The target is a DNA-binding transcriptional MerR regulator from Streptomyces.

Target sequence: MRDIVGERPAVGEPVAADPGLRIGQLADRTGVNVRLLRYYEQQGLLRPQRLGNGYRVYAEDDVRLVAYIRTLLAAGLTTAVIARLLPSVCEQDGVLRPCTPELADELRRERERIDNQVAGLLASRRLLQEVIEAAPRHTL

Starting minibinder sequence: SNLERLKAGYLSIKAKLVRFKTAGEEEKRRLLKEMKRQLREMIPLLPEEEREEFEIIYEYIDEDDLETGEGLFMIFLNDMREVLAEMEREARRQ

A model of the two together, with the target as the first chain:
């Protein structure tokens, strides 16, 4: 029986292809609690696999993905933009890699769109201010 | 107008979320309850096509889970800001 420990380590230890992380472990690794991770899944930002017993399983790459989601949310991106940039791009079955120049270019394009809107608003504000300052003063 | 009421609600929730970061636990619970109520009141004011996203956020808020609530309201601010910007663009096209 103790020599079957070699079988026990092979049987009683993690299955030889340990499939990854449960949602609680993902929460511990990322600092994002379970309920918020489930919201990410509902929004299509995470895509766990299901084991034959029905449990959700996350890959090690999902730890990195959650960190990206947090960073993008903190930068002010909407869930719609994030959904377009991350889950679809990160899938390997015919979609490009998430840590590619293409993803970086997409983020730069989003920043540029925001910068252009800000610049336009500031230009309009400046023109209006110049008109106001050119108006005759009636005080003193 | 619905747009002006939505803007007021957005700014009110934004201010509460700032206070939330430095509040004690009892004040955080009160702020979360208030923000949740405000979100519920704002949803009918939205264009119909925008409502589902915010109803889902509302369903995920648990008043006993302050960390999830904080995260969800950060998402709300990002998404609502974009909805308000679109509504402003539509109003100008009249």
């Amino acid at each position: 029986m103790r020599d079957i420990v070699g079988e026990r380590p092979a049987v009683g230890e993690p299955v030889a292809a340990d499939p990854g992380l449960r949602i609680g472990q993902l929460a511990d690794r990322t600092g994002v609690n379970v309920r918020l991770l489930r919201y990410y899944e509902q929004q299509g930002l995470l895509r766990p696999q299901r084991l034959g017993n029905g449990y959700r399983v996350y890959a090690e790459d999902d730890v990195r993905l959650v960190a990206y989601i947090r960073t993008l949310l903190a930068a002010g991106l909407t869930t719609a933009v994030i959904a377009r940039l991350l889950p679809s791009v990160c899938e390997q079955d015919g979609v490009l890699r998430p840590c590619t120049p293409e993803l970086a270019d997409e983020l730069r394009r989003e920043r540029e769109r925001i910068d252009n809107q800000v610049a336009g608003l500031l230009a309009s504000r400046r023109l209006l201010q110049e008109v106001i300052e050119a108006a005759p003063r009636h005080t003193l | 107008s619905n747009l002006e009421r939505l803007k007021a609600g957005y700014l009110s929730i934004k201010a509460k979320l700032v206070r939330f970061k430095t509040a004690g636990e009892e004040e955080k619970r009160r702020l979360l309850k208030e923000m949740k109520r405000q979100l519920r009141e704002m949803i009918p004011l939205l264009p119909e096509e925008e409502r589902e996203e915010f109803e889902i956020i509302y369903e995920y808020i648990d008043e006993d889970d302050l960390e999830t609530g904080e995260g969800l309201f950060m998402i709300f601010l990002n998404d609502m800001r974009e909805v308000l910007a679109e509504m402003e663009r539509e109003a100008r096209r009249q």

All structures and binding outcomes described here were computed, not measured.

## Round 1: E67A/L72F

In the binder's fourth helix, E67 only grazed target N33, while L72 rested against target L36 and Y39. With E67A/L72F, binding was expected to decrease relative to the starting design, so neither change was kept.

F72 additionally reached target R35, and binder Y60 gained a hydrogen bond to target Q42. However, binder D62 lost contact with target R35, and binder D79 lost its hydrogen bond to the target T79 side chain. The larger ring may have shifted the binder, though E67A could have contributed.

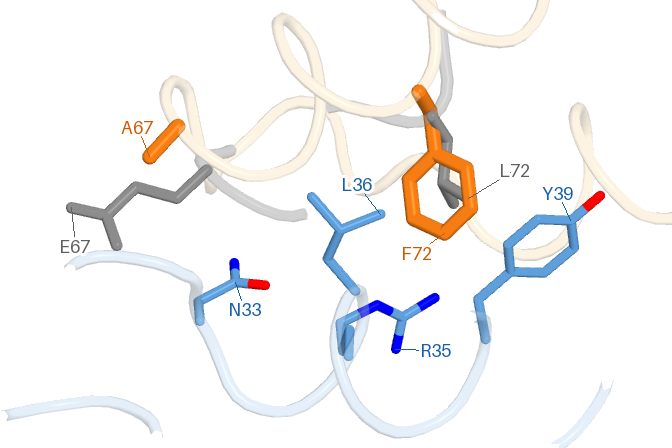
L72F and E67A with target N33, R35, L36 and Y39, showing old side chains in gray, new ones in orange and target residues in blue. Dashes in these pictures mark polar contacts in a single prediction; the description keeps to bonds found in a majority of the models.

## Round 2: Y60R/R89E

Binder Y60, in the third helix, lay against target R38, Y39 and Q42 and shared a backbone hydrogen bond with R35. Binder R89 had no lasting target contact. The prediction for Y60R/R89E was much weaker binding, and the pair was dropped.

The variant could not be placed reliably on the target. Trading an aromatic ring for a positive charge beside the target's arginines was a plausible cause, but the changes were not separated.

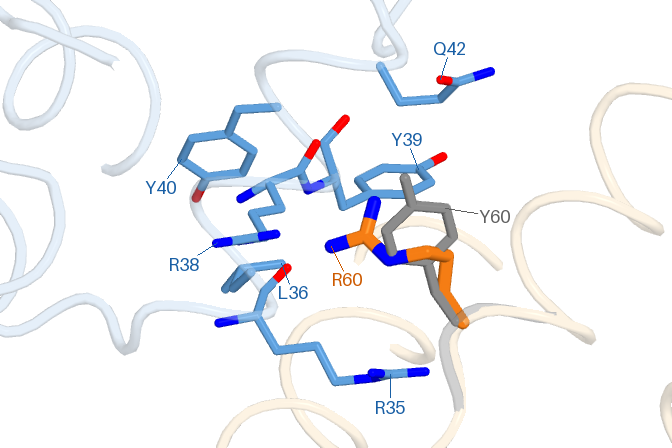
Y60R, laid onto the earlier design's pose, with target R35, L36, R38, Y39, Y40 and Q42.

## Round 3: Y60V

This time the binder tyrosine spanning target R38, Y39 and Q42 was changed alone. Introducing Y60V sharply lowered the predicted affinity, so tyrosine stayed.

V60 retained the backbone hydrogen bond to target R35 but lost the ring's packing. Binder D62 gained a salt bridge with that arginine, while binder E59 lost its hydrogen bond to it. Valine was probably too short to cover the patch, and the new charge pair evidently did not compensate.

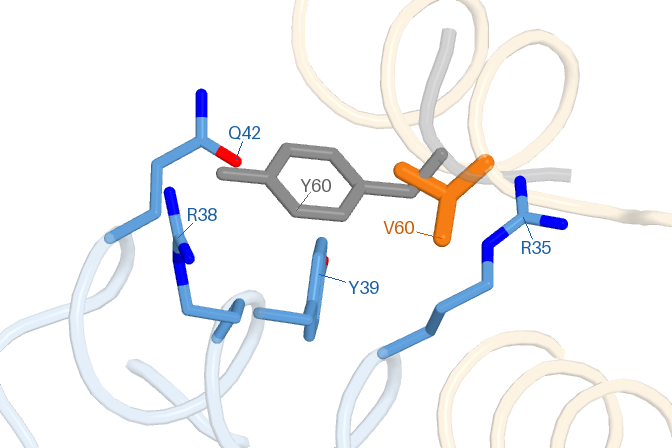
Y60V with target R35, R38, Y39 and Q42.

## Round 4: I57L/N78Y

Binder I57 touched target Y39. Binder N78, in the fourth helix, hydrogen-bonded to the backbone of target L73 and L77 and nestled against G76 and L77. Were I57L/N78Y adopted, the models indicated, the target would be held far more weakly. Both changes were discarded.

No dependable binding arrangement emerged. Leucine is a modest departure from isoleucine, so suspicion fell more on replacing a compact amide with a bulky ring, although this round could not settle it.

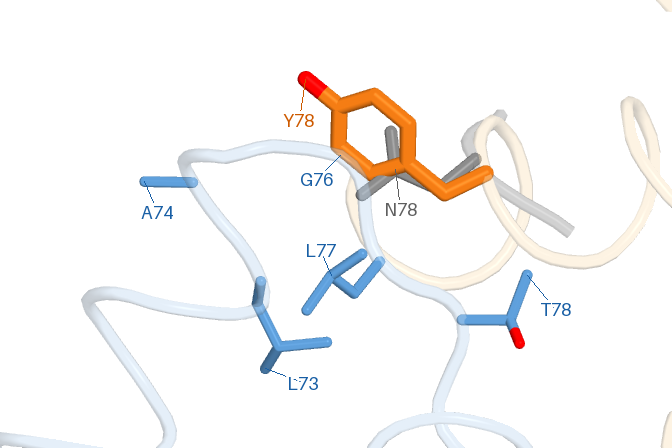
N78Y with target L73, A74, G76, L77 and T78.

## Round 5: I56V

Binder I56, in the third helix, leaned on target Y39. With I56V, binding was expected to stay about level with the best design so far, which remained the starting sequence.

V56 still touched the target's tyrosine. Valine keeps isoleucine's branched shape with one carbon fewer, suggesting that the extra carbon contributed little.

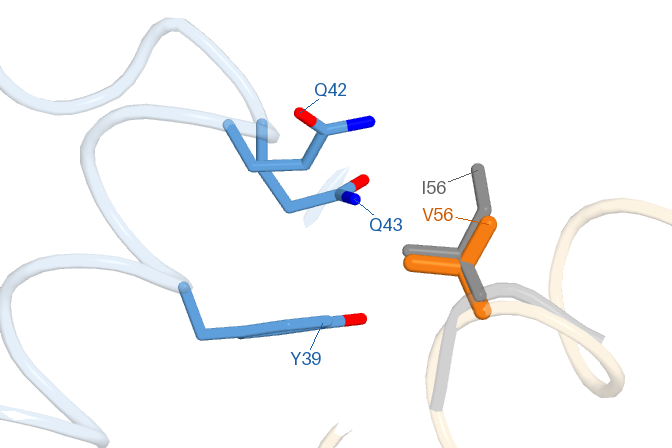
I56V with target Y39, Q42 and Q43.

## Round 6: N78H

Here the only change was at binder N78, the hydrogen-bond partner of the target backbone at L73 and L77. The predicted effect of N78H was a large loss of binding, and it was set aside.

The model found no convincing placement for the binder. Histidine can form hydrogen bonds too, but its ring is larger and points its polar atoms differently. A backbone offers little room for adjustment, so the site probably depended on asparagine's particular geometry.

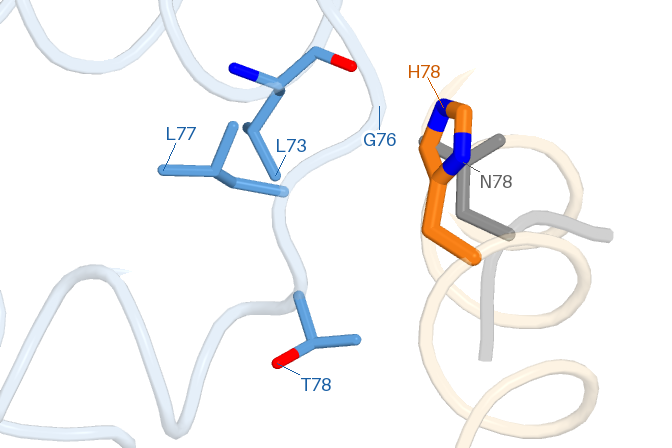
N78H with target L73, G76, L77 and T78.

## Round 7: A85R/R89E

Binder A85 and R89 sat late in the fourth helix, neither in sustained contact with the target. Introducing A85R/R89E left the predicted affinity essentially unchanged, and the pair was not retained.

The new side chains also stayed clear of the target, while binder I75 lost its contact with target T79. That R89E was tolerated here pointed toward Y60R as the likelier cause of the loss in round 2.

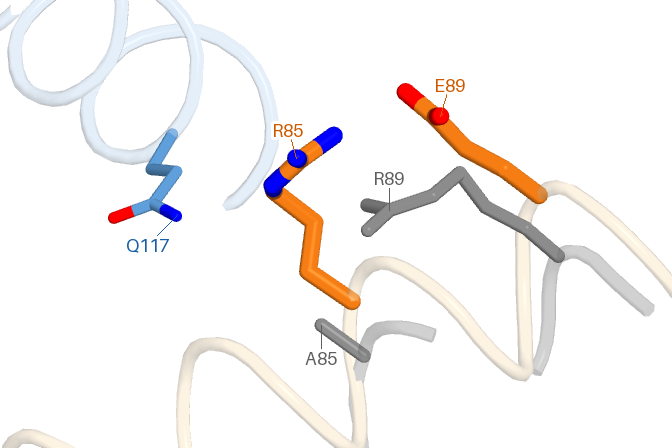
A85R and R89E with target Q117.

## Round 8: L72Y

Binder L72 provided a hydrophobic contact with target L36 and Y39. If L72Y were adopted, the hold on the target was predicted to be much weaker, so leucine remained.

The resulting complex was too uncertain to assign contacts. Together with the phenylalanine variant in round 1, this suggested limited room for an aromatic ring. Tyrosine would also bring a polar hydroxyl into a largely greasy contact.

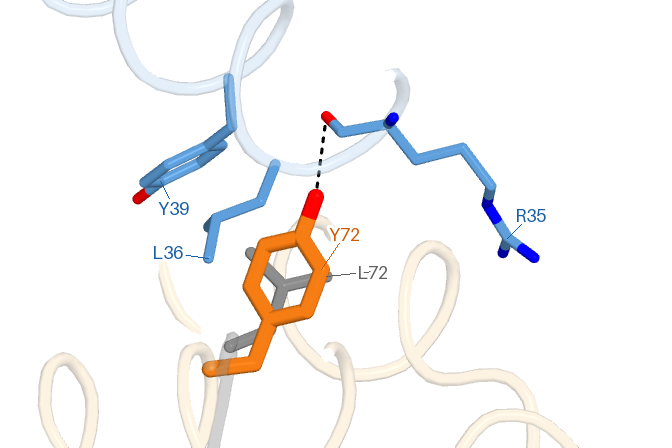
L72Y with target R35, L36 and Y39.

## Round 9: E59D

Binder E59, in the third helix, shared a backbone hydrogen bond with target R35. For the E59D variant, expected binding was about equal to that of the best design so far, and the change was not taken up.

D59 merely brushed the arginine, and binder I75 no longer packed against target T79. Neither lost contact appeared essential, at least with the negative charge at position 59 preserved.

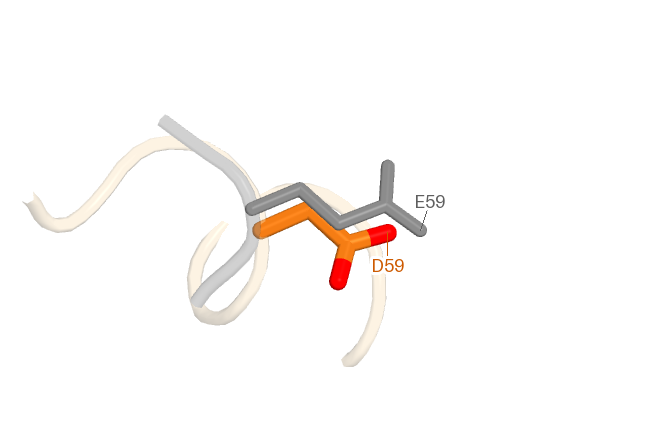
E59D, with no target residue close enough to be drawn.

## Round 10: E53D/Y60W

Binder E53 made only glancing contact with target T79, whereas binder Y60 covered target R38, Y39 and Q42. The prediction for E53D/Y60W was little difference in binding, and neither change went forward.

D53 had no persistent target contact. W60 preserved the tyrosine's contacts and added packing against target R35. Meanwhile, binder I56 and I57 came away from target Y39, and binder E59 lost its hydrogen bond to target R35. Another aromatic ring thus seemed acceptable, with its gains perhaps offset by its neighbors' losses.

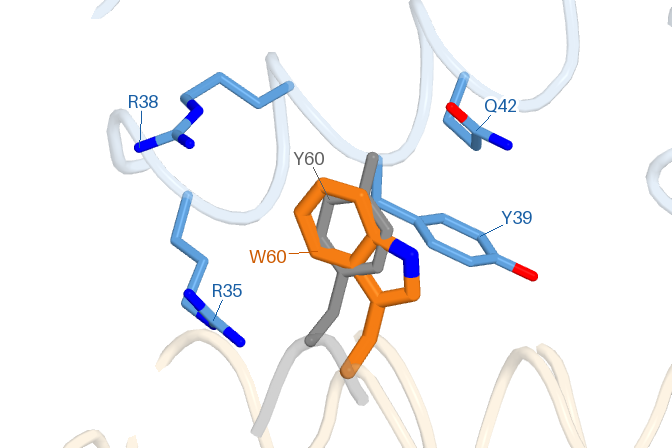
Y60W with target R35, R38, Y39 and Q42.

## Round 11: Y60S/D79Y

Binder Y60 supplied the ring against target R38, Y39 and Q42. Binder D79, in the fourth helix, touched target T78 and hydrogen-bonded to both the backbone and side chain of target T79. Introducing Y60S/D79Y greatly reduced the computed affinity, and both were rejected.

No trustworthy bound structure was obtained. Serine removed the ring at one site, while tyrosine replaced a short hydrogen-bonding group at another. Either might have been enough.

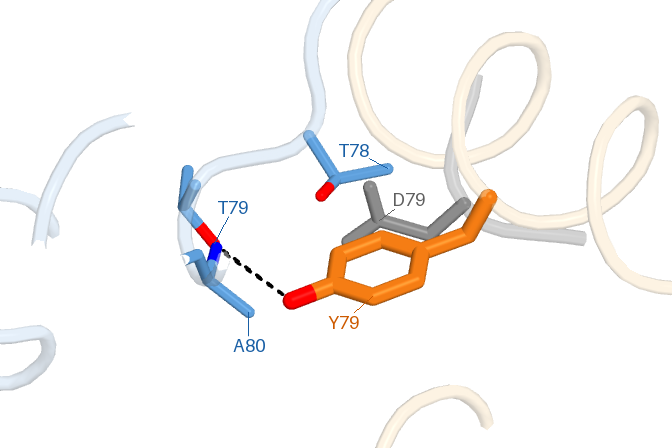
D79Y with target T78, T79 and A80.

## Round 12: Y60E

Binder Y60 lay close to two target arginines, R35 and R38. With Y60E in place, the target was predicted to be held far less tightly, so the change was dropped.

The binder's position on the target became uncertain. Although glutamate could in principle pair with arginine, it lacks a broad, flat surface. As with valine, the result suggested that aromatic packing mattered more here than an opportunity for charge pairing.

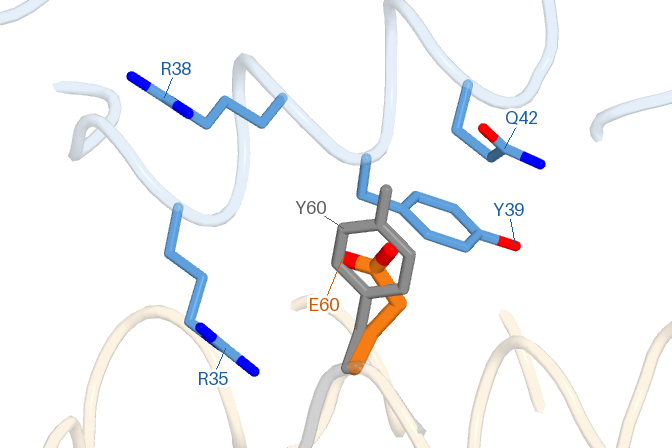
Y60E, laid onto the earlier design's pose, with target R35, R38, Y39 and Q42.

## Round 13: I56D

Binder I56 made a nonpolar contact with target Y39. With I56D, binding was expected to remain roughly level, and the best design so far stayed as it was.

D56 exchanged that packing for a hydrogen bond to target Q42, which binder Y60 now hydrogen-bonded to as well. Binder T68 lost its hydrogen bond to target N33 and gained contact with L36. Tolerance of both valine and aspartate suggested a forgiving position at the interface's edge.

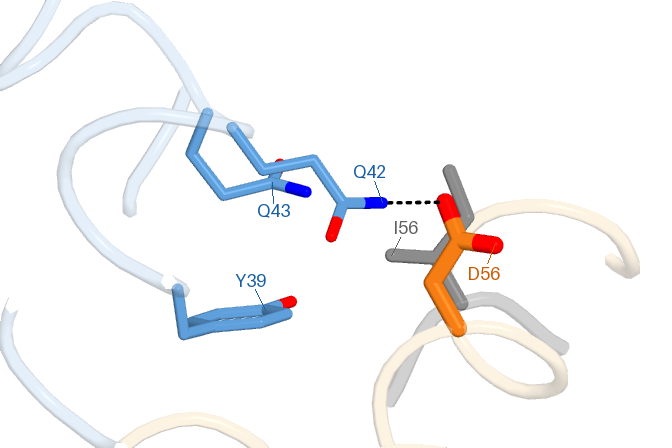
I56D with target Y39, Q42 and Q43.

## Round 14: E59K/I75R

Binder E59 had its backbone hydrogen bond with target R35, and binder I75, in the fourth helix, fitted among target Y39, L73 and T79. The predicted result of E59K/I75R was a steep fall in binding, and neither was kept.

The modelled complex was unreliable. Arginine would put a long, charged side chain into a mostly hydrophobic site, while lysine would reverse the charge near target R35. Their separate effects remained unknown.

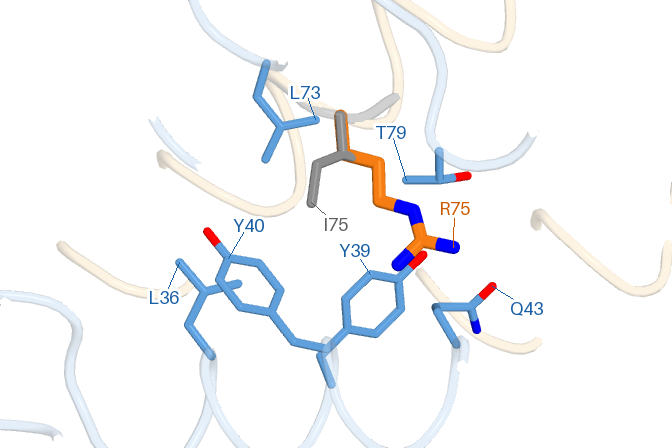
I75R, laid onto the earlier design's pose, with target L36, Y39, Y40, Q43, L73 and T79.

## Round 15: E53H/N78D

Binder E53 scarcely reached target T79, while binder N78 bonded to the target backbone at L73 and L77. Introducing E53H/N78D cut the predicted affinity severely, so the pair was abandoned.

There was no credible docked structure to inspect. Aspartate matches asparagine in size but lacks the amide NH₂ that can donate hydrogen bonds to backbone carbonyls. That offered a likely explanation, although E53H was not tested alone.

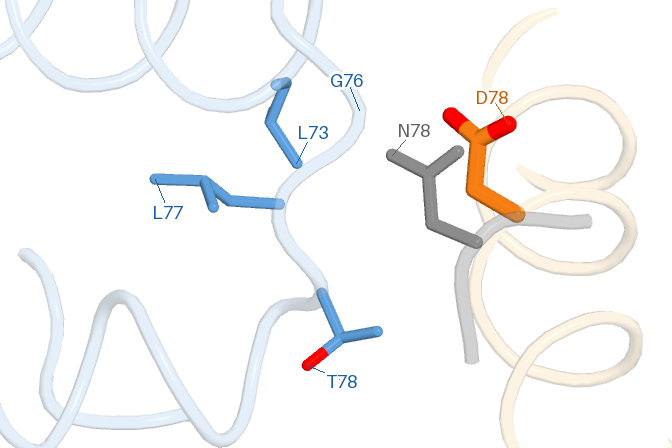
N78D with target L73, G76, L77 and T78.

## Round 16: E67D/I75Y

Binder E67 lightly touched target N33, and binder I75 occupied the space between target Y39, L73 and T79. Adopting E67D/I75Y was predicted to loosen the hold on the target greatly, and neither change survived.

The binder could not be positioned with confidence. Shortening a peripheral acid seemed less disruptive than inserting a ring at the center. Both variants at position 75 were consistent with a snug site suited to isoleucine, though each carried a second change.

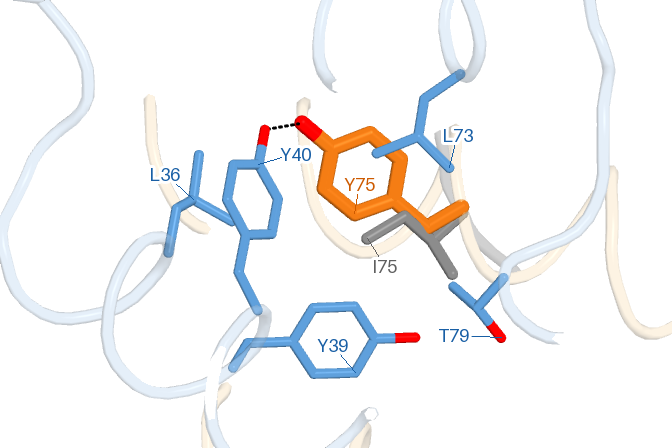
I75Y with target L36, Y39, Y40, L73 and T79.

## Round 17: T68Y/N78M

Binder T68, in the fourth helix, hydrogen-bonded to target N33 and touched R35. Binder N78 engaged the target backbone at L73 and L77. With T68Y/N78M, binding was expected to fall far below the best design so far, which was retained.

No clear binding mode was found. Methionine cannot reproduce asparagine's hydrogen bonds, in keeping with the losses for every other replacement at position 78. Tyrosine at position 68 may have added crowding.

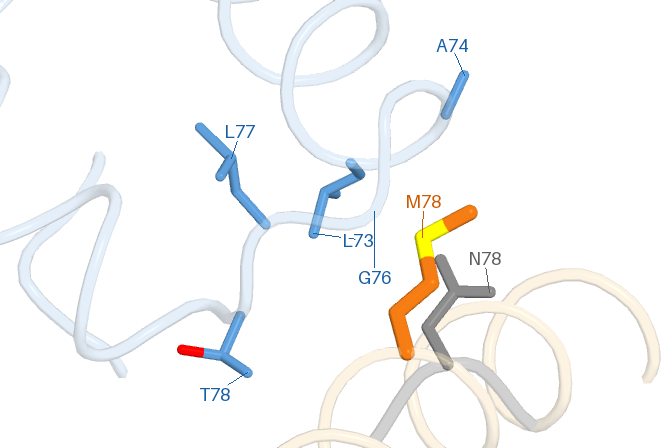
N78M with target L73, A74, G76, L77 and T78.

## Round 18: I56T

The change fell on binder I56, beside target Y39. The prediction for I56T was stronger binding, and this variant became the best design so far.

T56 kept the contact with target Y39, and binder T68 traded its hydrogen bond to target N33 for packing against L36. The same trade had accompanied I56D without benefit, so the contacts did not explain the gain. Threonine's mix of a valine-like shape and a polar hydroxyl may have suited this edge position.

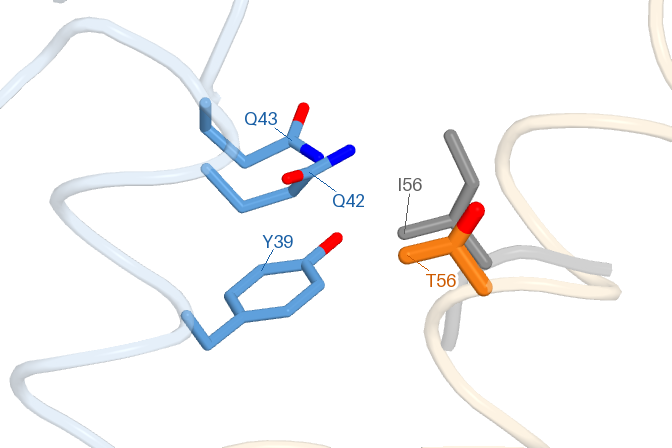
I56T with target Y39, Q42 and Q43.

## Round 19: L17H/D79N

These changes were made on top of I56T. Binder L17, in the first helix, had no regular target contact, while binder D79 touched target T78 and hydrogen-bonded to the backbone and side chain of T79. Introducing L17H/D79N raised the predicted affinity over the best design so far, and both were carried forward.

H17 stayed away from the target, and N79 reproduced the aspartate's contacts, suggesting that they did not require a negative charge. The contacts left the improvement unexplained, and neither change could be credited alone.

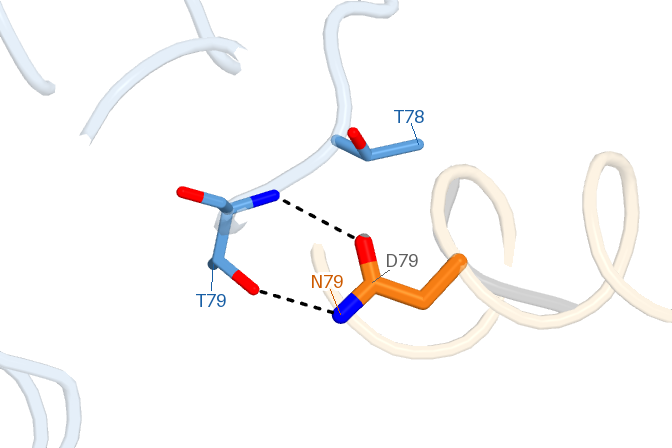
D79N with target T78 and T79.

## The resulting design

The best design overall carried L17H/I56T/D79N. It was predicted to bind far better than the starting design, with a confidently modelled interface.

Final sequence: SNLERLKAGYLSIKAKHVRFKTAGEEEKRRLLKEMKRQLREMIPLLPEEEREEFETIYEYIDEDDLETGEGLFMIFLNNMREVLAEMEREARRQ

Most original contacts persisted. In addition, binder M74 packed against target L73 and A74. Binder R81 kept its hydrogen bond to the backbone of target G76, but lay near the like charge of target R113.

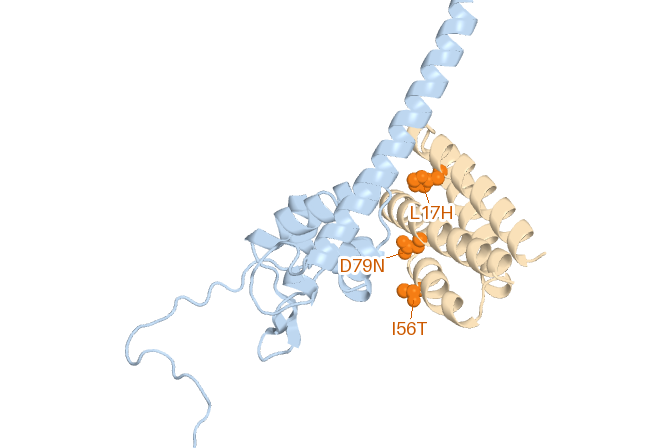
The final complex, with the target in pale blue, the binder in pale orange and side chains that differ from the start as orange spheres.

## What the target wants from a binder

The predictions favored a large aromatic side chain at binder position 60, covering target R38, Y39 and Q42. Tyrosine served, tryptophan appeared acceptable, and variants with small or charged replacements fared much worse. Beside it, they favored leucine at binder position 72 and isoleucine at 75, against the surface formed by target L36, Y39, L73 and T79. Rings at either position, and arginine at 75, were associated with weaker predicted binding.

Along the target's G76 to T79 stretch, the predictions favored short hydrogen-bonding side chains: asparagine at binder position 78, and asparagine or aspartate at 79. Every variant that replaced binder N78 lost heavily, although only histidine was tested alone.

Binder position 56 was more permissive, with threonine preferred, while changes at 85 and 89 made little predicted difference. Overall, the predictions favored preserving the aromatic, aliphatic and amide contacts, avoiding extra bulk at the center, and making modest changes around them.